# Tuning a nanobody against a histidine kinase

The target was a histidine kinase from Adonisia turfae.

Target sequence, possibly a single domain of the protein: MLQDGRNIPKARRGVQSSPQGRFLSVNPALAKFYGYDSPQEMIEQITNIGKQLYVDLERRAEFRELLDQQGFVKDFEYRCYRKDGDIIWAQIDARSVKDNNGNVLYYEGIVQDITERKRREDELKRQLEELQIEIDHKKREEEVKSLTSSTYFQEAQEEISDVNLDEFWS

Starting nanobody (VHH), numbered sequentially rather than by an antibody scheme: QVQLQESGGGLVQPGGSLRLSCAASGSVSGINKEGWYRQPPGKQREWVATIIWNGIINYADSVKGRFAISRDNAKNTVYLQMNDLKPEDTAVYYCNAIKGTRDSWGQGTQVTVSS

Here is the predicted structure of the unmutated complex.
Amino acid sequence: MLQDGRNIPKARRGVQSSPQGRFLSVNPALAKFYGYDSPQEMIEQITNIGKQLYVDLERRAEFRELLDQQGFVKDFEYRCYRKDGDIIWAQIDARSVKDNNGNVLYYEGIVQDITERKRREDELKRQLEELQIEIDHKKREEEVKSLTSSTYFQEAQEEISDVNLDEFWS
Amino acid sequence: QVQLQESGGGLVQPGGSLRLSCAASGSVSGINKEGWYRQPPGKQREWVATIIWNGIINYADSVKGRFAISRDNAKNTVYLQMNDLKPEDTAVYYCNAIKGTRDSWGQGTQVTVSS
């Protein structure tokens, strides 16, 4: 039952920013997410969102291009720096707000913290890689053992005494 | 893998200065962030200062105006110039680097501010 979630909705991290790459309005939840004590501190200290916040400048350029081309971005993921330099992952839904002439007045969006999801995904990928390495190792062991056994049962096996075991795994 | 080694700690009187160094070695290309943290006696480790790969610098409020972080890319070394030292600055100072998803930490250097 989700009734209690309606009374205490998940903290939304709201943002408005200018086309020049400055924050115009942020709420306390977003300021806390980036490690600032208040929205005012965040707005004052971050004078260039791309240079100061984005880990990947190419990703910032892609975000701006999408907003310019289609007027909105959905489920856009990016890495960003907290005030102390720690790296966190964010997901933003954003749109352009334009005047009657089509000029962008500001961008607005909602930011989600996806850091724990990304860390979990990386850990699972590492675990799958380790399992694949162990599987490959066992396959090489079984193939060496099978080749050795076949060699012992067959007299005409002089040509296989220096077989490169890595070729059998390929 | 990045390896970090701090140096420059010591005993100093209140109002004095020290400069800490953090030499990085190993796979140092592509470091995103380098920083200093400290652990005062009996307290949790706390952030002091950070420099990002593009030169952006941030300080904890407690050291702003007294400490200065800088980087010498030719030597792969980050410095922390500590001026106007106070007894509450007494701590083990740790150098930190982030490369990709990995944190690296030095062994720490002791700074003691005492009359």
């Amino acid at each position: 039952m989700l009734q209690d979630g309606r009374n205490i909705p998940k903290a939304r991290r709201g943002v408005q920013s200018s086309p020049q790459g400055r924050f115009l309005s942020v709420n306390p939840a977003l300021a806390k997410f980036y490690g600032y004590d208040s929205p005012q501190e965040m707005i004052e200290q971050i004078t260039n969102i791309g240079k100061q916040l984005y880990v990947d400048l190419e990703r910032r350029a892609e975000f701006r291009e999408l907003l310019d081309q289609q007027g909105f971005v959905k489920d856009f993921e990016y890495r960003c720096y907290r005030k102390d330099g720690d790296i966190i992952w964010a997901q933003i839904d954003a749109r352009s707000v334009k005047d009657n002439n089509g000029n962008v007045l500001y961008y607005e969006g909602i930011v989600q913290d996806i850091t724990e999801r990304k860390r979990r995904e990386d850990e699972l990928k590492r675990q799958l890689e380790e399992l694949q390495i162990e599987i490959d190792h066992k396959k090489r062991e079984e193939e060496v053992k099978s080749l050795t056994s076949s060699t012992y049962f067959q007299e005409a096996q002089e040509e296989i005494s220096d077989v490169n075991l890595d070729e059998f795994w390929s | 893998q990045v390896q970090l080694q701090e140096s420059g700690g010591g005993l100093v009187q209140p109002g004095g200065s020290l400069r800490l160094s953090c030499a990085a070695s190993g796979s140092v290309s592509g470091i995103n962030k380098e920083g200093w943290y400290r652990q005062p006696p009996g307290k949790q480790r706390e952030w002091v200062a950070t420099i990002i790969w593009n030169g952006i610098i941030n300080y904890a409020d407690s050291v702003k105006g007294r400490f200065a972080i800088s980087r010498d890319n030719a030597k792969n070394t980050v410095y922390l110039q500590m001026n106007d030292l106070k007894p509450e600055d007494t701590a083990v100072y740790y150098c930190n680097a982030i490369k990709g998803t990995r944190d690296s930490w030095g062994q720490g250097t002791q700074v003691t501010v005492s009359s």

All structures and outcomes here came from computed predictions of the interface, not from measurements of binding.

## 1. I56S

The I56S mutation in CDR2 was predicted to impair binding relative to the starting design. The nanobody's Ile56 had rested against Gln52 in a target helix, and with serine the complex could not be modelled reliably. A short, polar side chain probably could not cover the surface that isoleucine had covered. The starting design remained the running best.

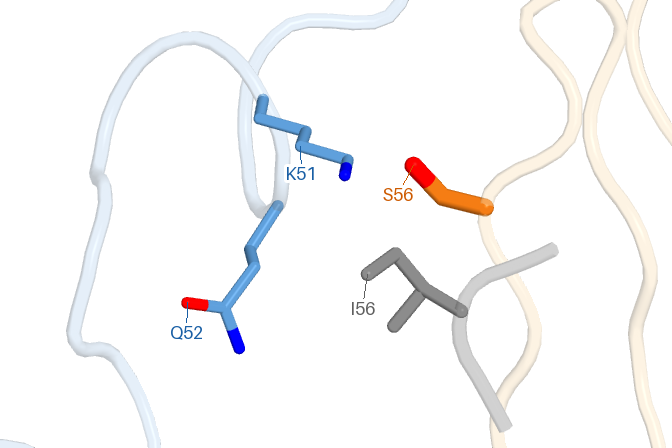
The I56S mutation, with the old side chain in gray, the new one in orange and target residues Lys51 and Gln52 in blue. Here and below, any dashes link polar atoms that lie close in one sampled model; the discussion ignores those that don't recur across predictions.

## 2. I98V

Computed binding went down with I98V in CDR3. Ile98 had made a hydrophobic contact with Ile87 on a target strand, whereas the variant had no dependable placement on the target. Valine is similar in character but one carbon smaller, which suggested that the contact needed the full reach of isoleucine. Ile98 was retained.

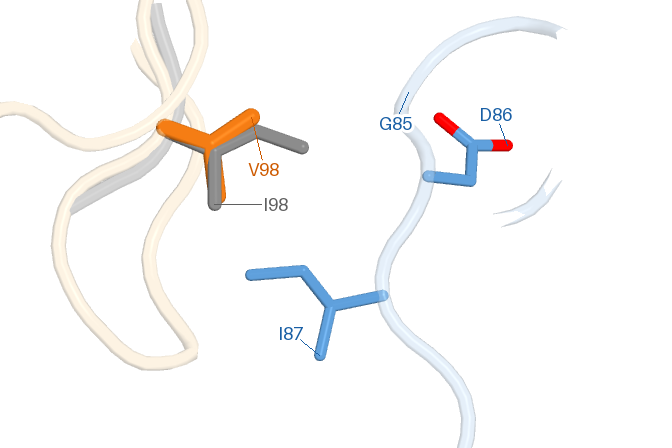
I98V laid onto the earlier design's pose, with target Gly85, Asp86 and Ile87.

## 3. T50K

The T50K variant, altered in CDR2, was predicted to bind worse and was set aside. Thr50 had sat against the target's loop residue Asp84 and hydrogen-bonded to its backbone. Lysine might seem a natural partner for an aspartate, but no trustworthy complex emerged. The long side chain probably fitted poorly where a compact hydroxyl-bearing one had met the backbone.

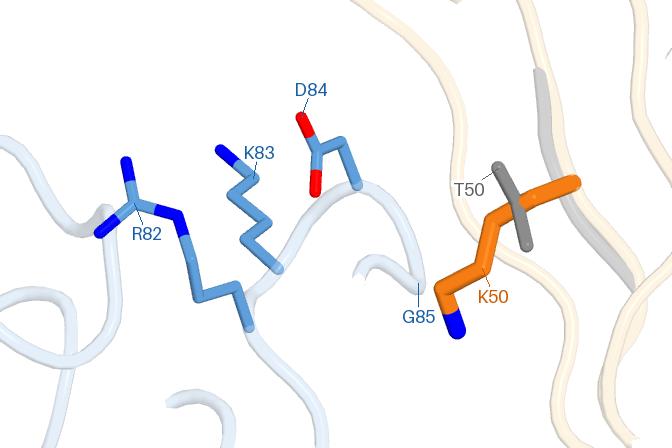
T50K overlaid on the earlier design's pose, beside target Arg82, Lys83, Asp84 and Gly85.

## 4. K33T

In CDR1, K33T lowered computed binding. Lys33 had lain against the target's Gly85 and formed a salt bridge with neighbouring Asp86. The variant's position was uncertain, but threonine has neither the length nor the charge of lysine, and either loss could have mattered. The running best kept its lysine.

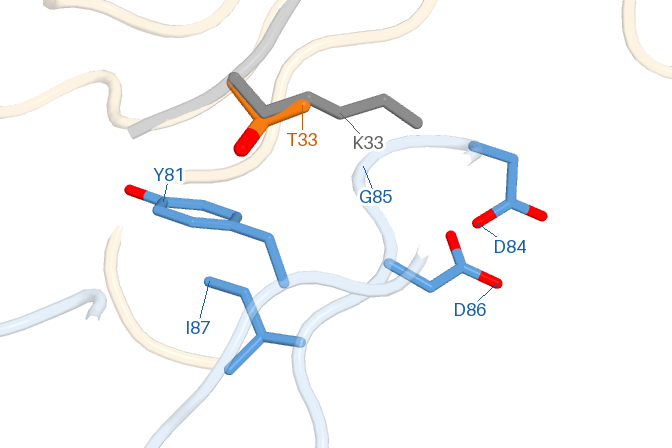
K33T placed on the earlier design's pose, with target residues including Gly85 and Asp86.

## 5. N32M

Replacing the adjacent CDR1 residue through N32M was predicted to impair binding. Asn32 had contacted the target's Ile87, which in principle could also suit a hydrophobic methionine. The modelled complex was too uncertain to show new contacts, so the loss had no clear structural explanation. The mutation was dropped.

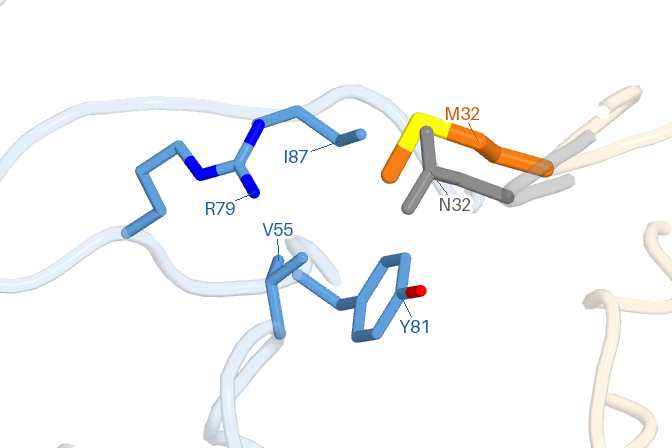
N32M with target Val55, Arg79, Tyr81 and Ile87.

## 6. N32E

With N32E at the same position, the nanobody was predicted to bind better. Where asparagine had leaned on the target's Ile87, glutamate formed a salt bridge with target Arg79, lay against Val55 and used its own backbone to hydrogen-bond with Tyr81. These gains apparently outweighed the cost of approaching the target's negatively charged Asp56.

Contacts shifted elsewhere too. The nanobody's framework residue Trp47 gained a hydrogen bond to the backbone of target Asp84, its Thr50 met target Gly85, and its Arg102 came near the like-charged target Arg126. Meanwhile, Lys33 lost its salt bridge to target Asp86, and Asn58 stopped packing against target Lys83. The benefit may therefore have involved more than the new charge pair. This variant became the running best.

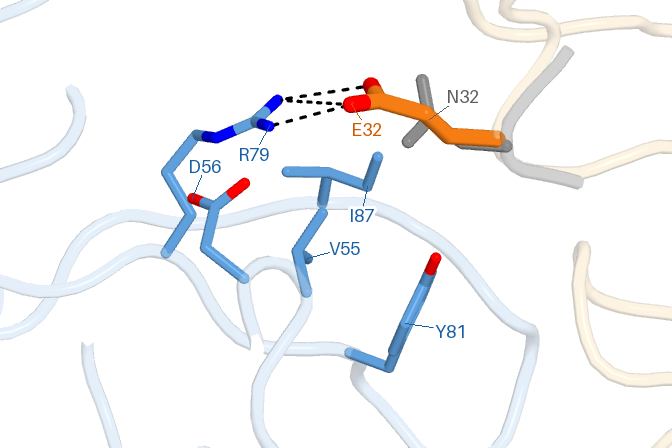
N32E with target Val55, Asp56, Arg79, Tyr81 and Ile87.

## 7. Y59L

Computed binding fell sharply when Y59L was added in CDR2. Tyr59 had only grazed the target's Lys83, and the leucine variant could not be positioned with confidence. So faint a contact did not explain so large a loss, though the aromatic ring may have supported the nanobody's own structure. Tyr59 stayed.

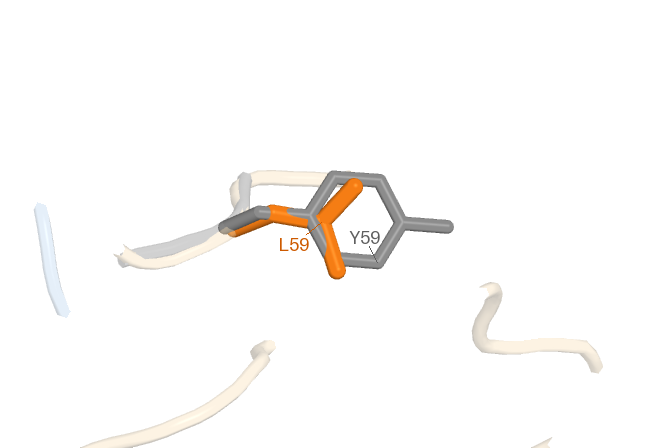
Y59L laid onto the earlier design's pose, with no target residue close enough to be drawn.

## 8. I52F

The CDR2 variant I52F was predicted to bind far worse than the running best. Ile52 had nestled against Tyr81 on a target strand, while phenylalanine gave no reliable binding arrangement. Aromatic rings can pair favorably, but only with enough room and a suitable angle, and this site probably could not accommodate the larger, rigid group. The variant was discarded.

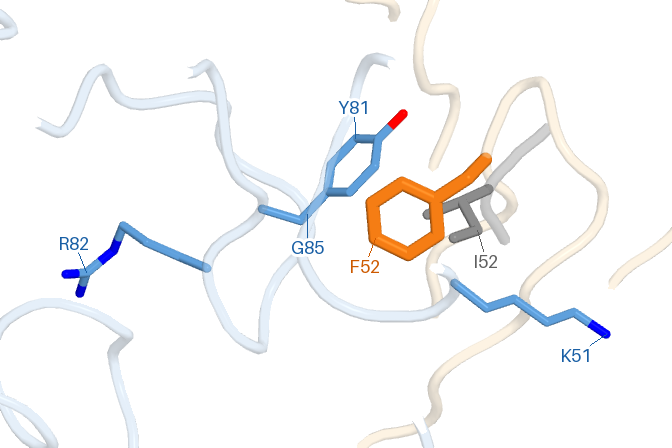
I52F with target Lys51, Tyr81, Arg82 and Gly85.

## 9. E32Y

Back in CDR1, E32Y was predicted to impair binding severely. Glu32 had engaged the target's Val55, Arg79 and Tyr81, and the tyrosine variant's contacts could not be established. Removing the charge should have relieved any repulsion from target Asp56, but it also ruled out the salt bridge. Together with the methionine result, this suggested that pairing with Arg79 mattered more than bulk. Glu32 was kept.

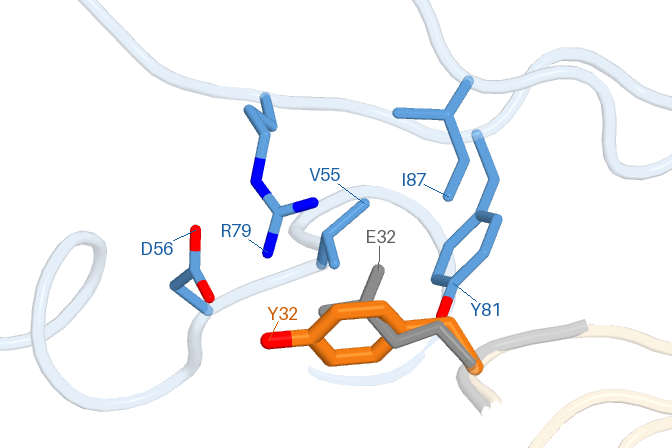
E32Y overlaid on the earlier design's pose, with target Val55, Asp56, Arg79, Tyr81 and Ile87.

## 10. G100F

A large drop in computed binding followed G100F in CDR3. Gly100 had merely brushed the target's Arg79 and Ile87, and with phenylalanine the nanobody found no convincing placement. The ring may have crowded the interface or disturbed the shape of the loop. The running best was unchanged.

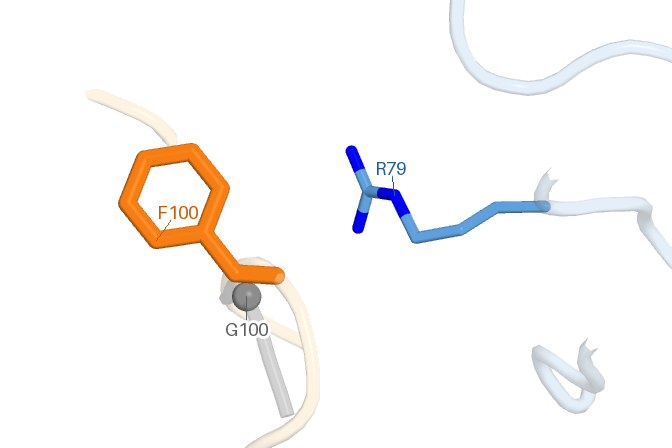
G100F placed on the earlier design's pose, beside target Arg79.

## 11. N54Q

The CDR2 mutation N54Q was predicted to improve binding. Asn54 had hydrogen-bonded to the backbone of Lys51 in a target helix, whereas Gln54 bonded to the backbone of the target's Tyr54 in the following loop. Glutamine carries the same amide on a longer side chain, and the extra reach plausibly allowed a better-placed bond. The running best now carried N32E and N54Q.

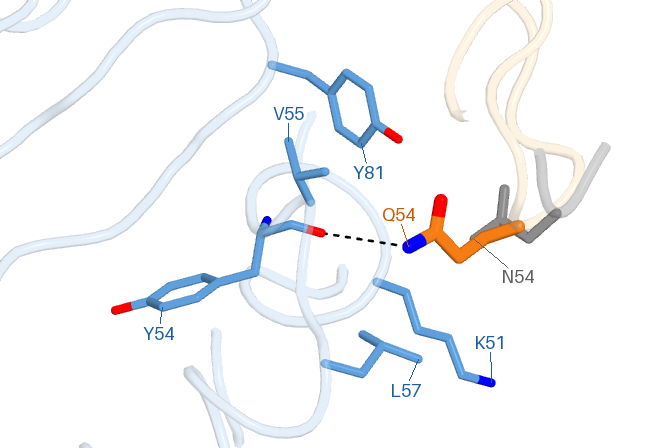
N54Q with target Lys51, Tyr54, Val55, Leu57 and Tyr81.

## 12. T101A

Computed binding was essentially unchanged by T101A in CDR3. Threonine and alanine alike made only glancing contact with Asp122 in a target helix, so the hydroxyl group seemed to contribute little at this edge of the interface. The mutation was not carried forward.

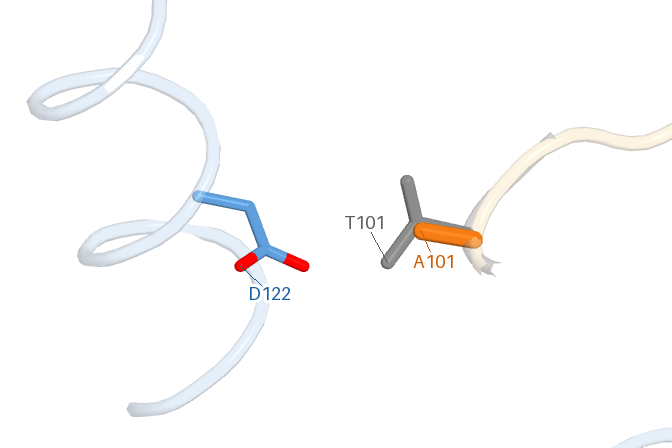
T101A beside target Asp122.

## 13. Q54E

The Q54E variant was predicted to bind much worse. The nanobody's Gln54 had bonded to the backbone of target Tyr54, and with glutamate the complex became uncertain. Glutamate is close to glutamine in size, but its charged carboxylate cannot donate a hydrogen bond as the amides of glutamine and asparagine can. Losing that donor, or adding a negative charge, may have caused the decline. Gln54 remained in the running best.

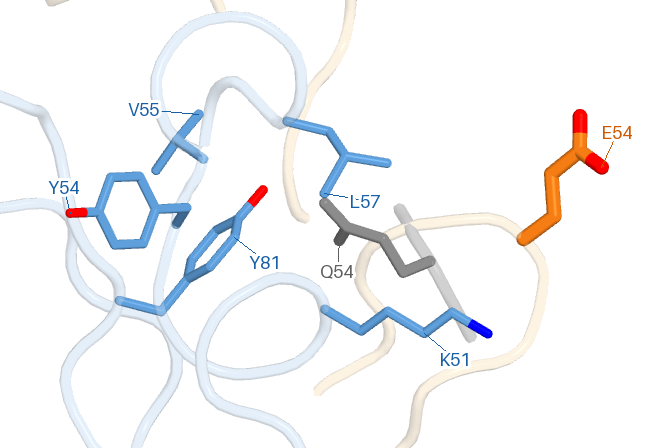
Q54E with target Lys51, Tyr54, Val55, Leu57 and Tyr81.

## 14. N58S

With N58S in CDR2, computed binding went down steeply. Asn58 had hydrogen-bonded to the backbone of the target's loop residue Lys83, and no dependable model showed what serine did instead. Serine can also form hydrogen bonds, but it was probably too short to preserve this one. The mutation was left out.

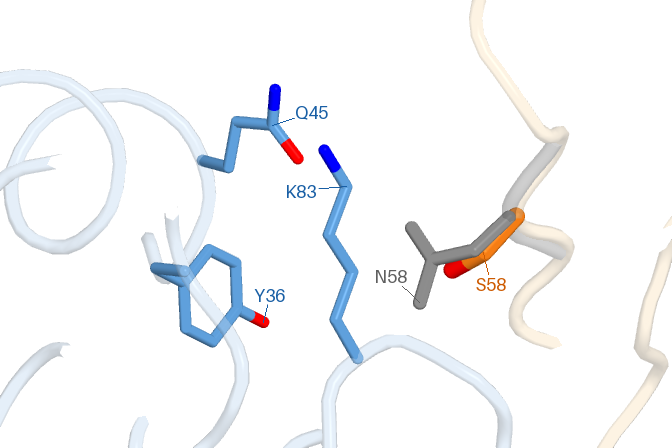
N58S with target Tyr36, Gln45 and Lys83.

## 15. W53R

Introducing W53R into CDR2 was predicted to improve binding greatly. In the starting design, Trp53 had contacted the target's Leu57 and hydrogen-bonded to its Tyr81, but in the running best it only skimmed Tyr81. Arginine instead made a hydrogen bond to the backbone of target Val55.

A flexible side chain tipped with hydrogen-bond donors probably suited this target loop better than a large, loosely engaged ring. The variant became the running best, adding W53R to N32E and N54Q.

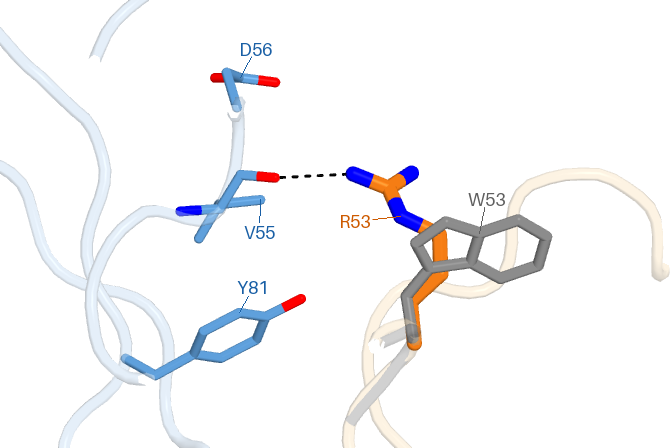
W53R with target Val55, Asp56 and Tyr81.

## 16. G100A

The CDR3 variant G100A was predicted to bind about as well as the running best. Glycine's faint contact with target Arg79 gave way to an alanine with no consistent partner, while the nanobody's Arg53 moved near the like-charged Arg79. Set beside the phenylalanine result, this suggested that the position tolerated a methyl group but not a large ring. Gly100 was retained.

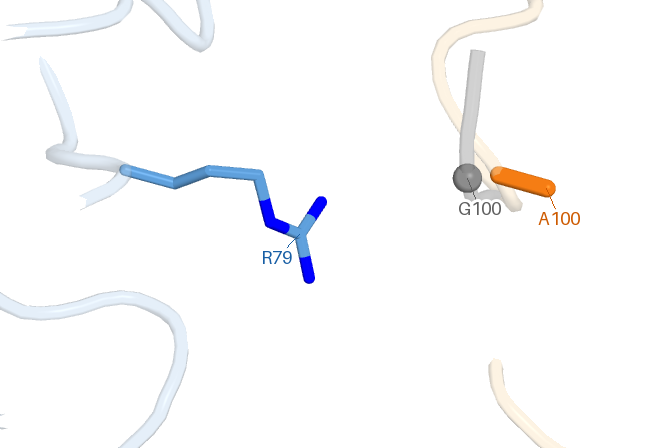
G100A beside target Arg79.

## 17. K33G

Computed binding dropped markedly with K33G in CDR1. Lys33 had still rested on the target's Gly85, whereas glycine made no lasting contact. The salt bridge to target Asp86 was already absent from the running best, so its loss could not be the cause. Since threonine had also fared worse, packing by the long lysine side chain probably mattered, and glycine may additionally have loosened the loop. Lys33 stayed.

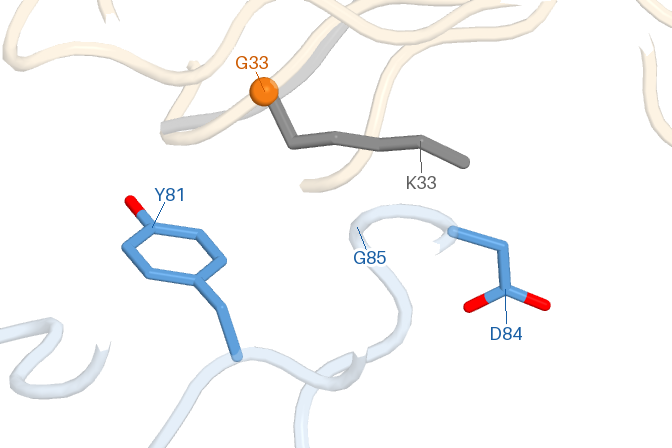
K33G with target Tyr81, Asp84 and Gly85.

## 18. N58Y

The N58Y mutation in CDR2 was predicted to impair binding heavily and was not adopted. Asn58 had both pressed against the target's Lys83 and bonded to its backbone, while the tyrosine variant's placement was unresolved. With smaller serine and larger tyrosine both disfavored, the site appeared to need the particular reach and geometry of the asparagine amide.

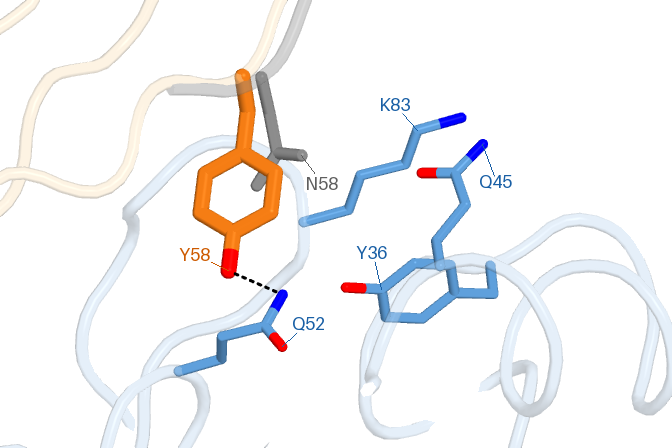
N58Y with target Tyr36, Gln45, Gln52 and Lys83.

## The resulting design

The best design overall combined N32E, W53R and N54Q. It was predicted to bind far better than the starting nanobody, and its interface was modelled with confidence.

Final sequence: QVQLQESGGGLVQPGGSLRLSCAASGSVSGIEKEGWYRQPPGKQREWVATIIRQGIINYADSVKGRFAISRDNAKNTVYLQMNDLKPEDTAVYYCNAIKGTRDSWGQGTQVTVSS

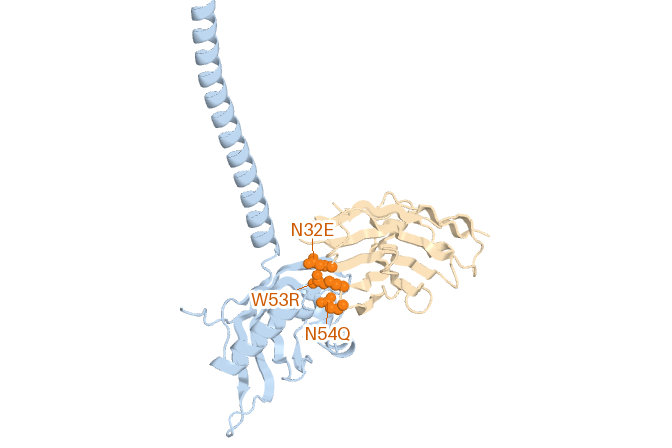
The whole final complex, with the target in pale blue, the nanobody in pale orange and the side chains changed by N32E, W53R and N54Q as orange spheres.

## What this target wants from a binder

The predictions favored a close fit to the target's strands and connecting loop from Arg79 to Ile87. On the nanobody, this meant an acidic Glu32 opposite target Arg79, and isoleucines at positions 52 and 98 against target Tyr81 and Ile87. The long Lys33 side chain covered target Gly85, and Ile56 extended the packing to target Gln52. Trp47 lay against target Lys83 and Asp84, although it was never varied.

They also favored polar side chains of suitable length to hydrogen-bond with the backbone of the target's loops. The nanobody's Thr50 and Asn58 reached target Asp84 and Lys83, while its Arg53 and Gln54 reached target Val55 and Tyr54.

The predictions argued against shortening the binder's side chains at positions 33, 56, 58 and 98, and against placing aromatic rings at 32, 52, 58 and 100. They likewise disfavored methionine at 32, lysine at 50, glutamate at 54 and leucine in place of Tyr59. Alanine at 100 or 101 was tolerated but brought no computed gain. Overall, the predictions favored preserving the existing packing while matching polar side chains to the charges and backbone groups within their reach.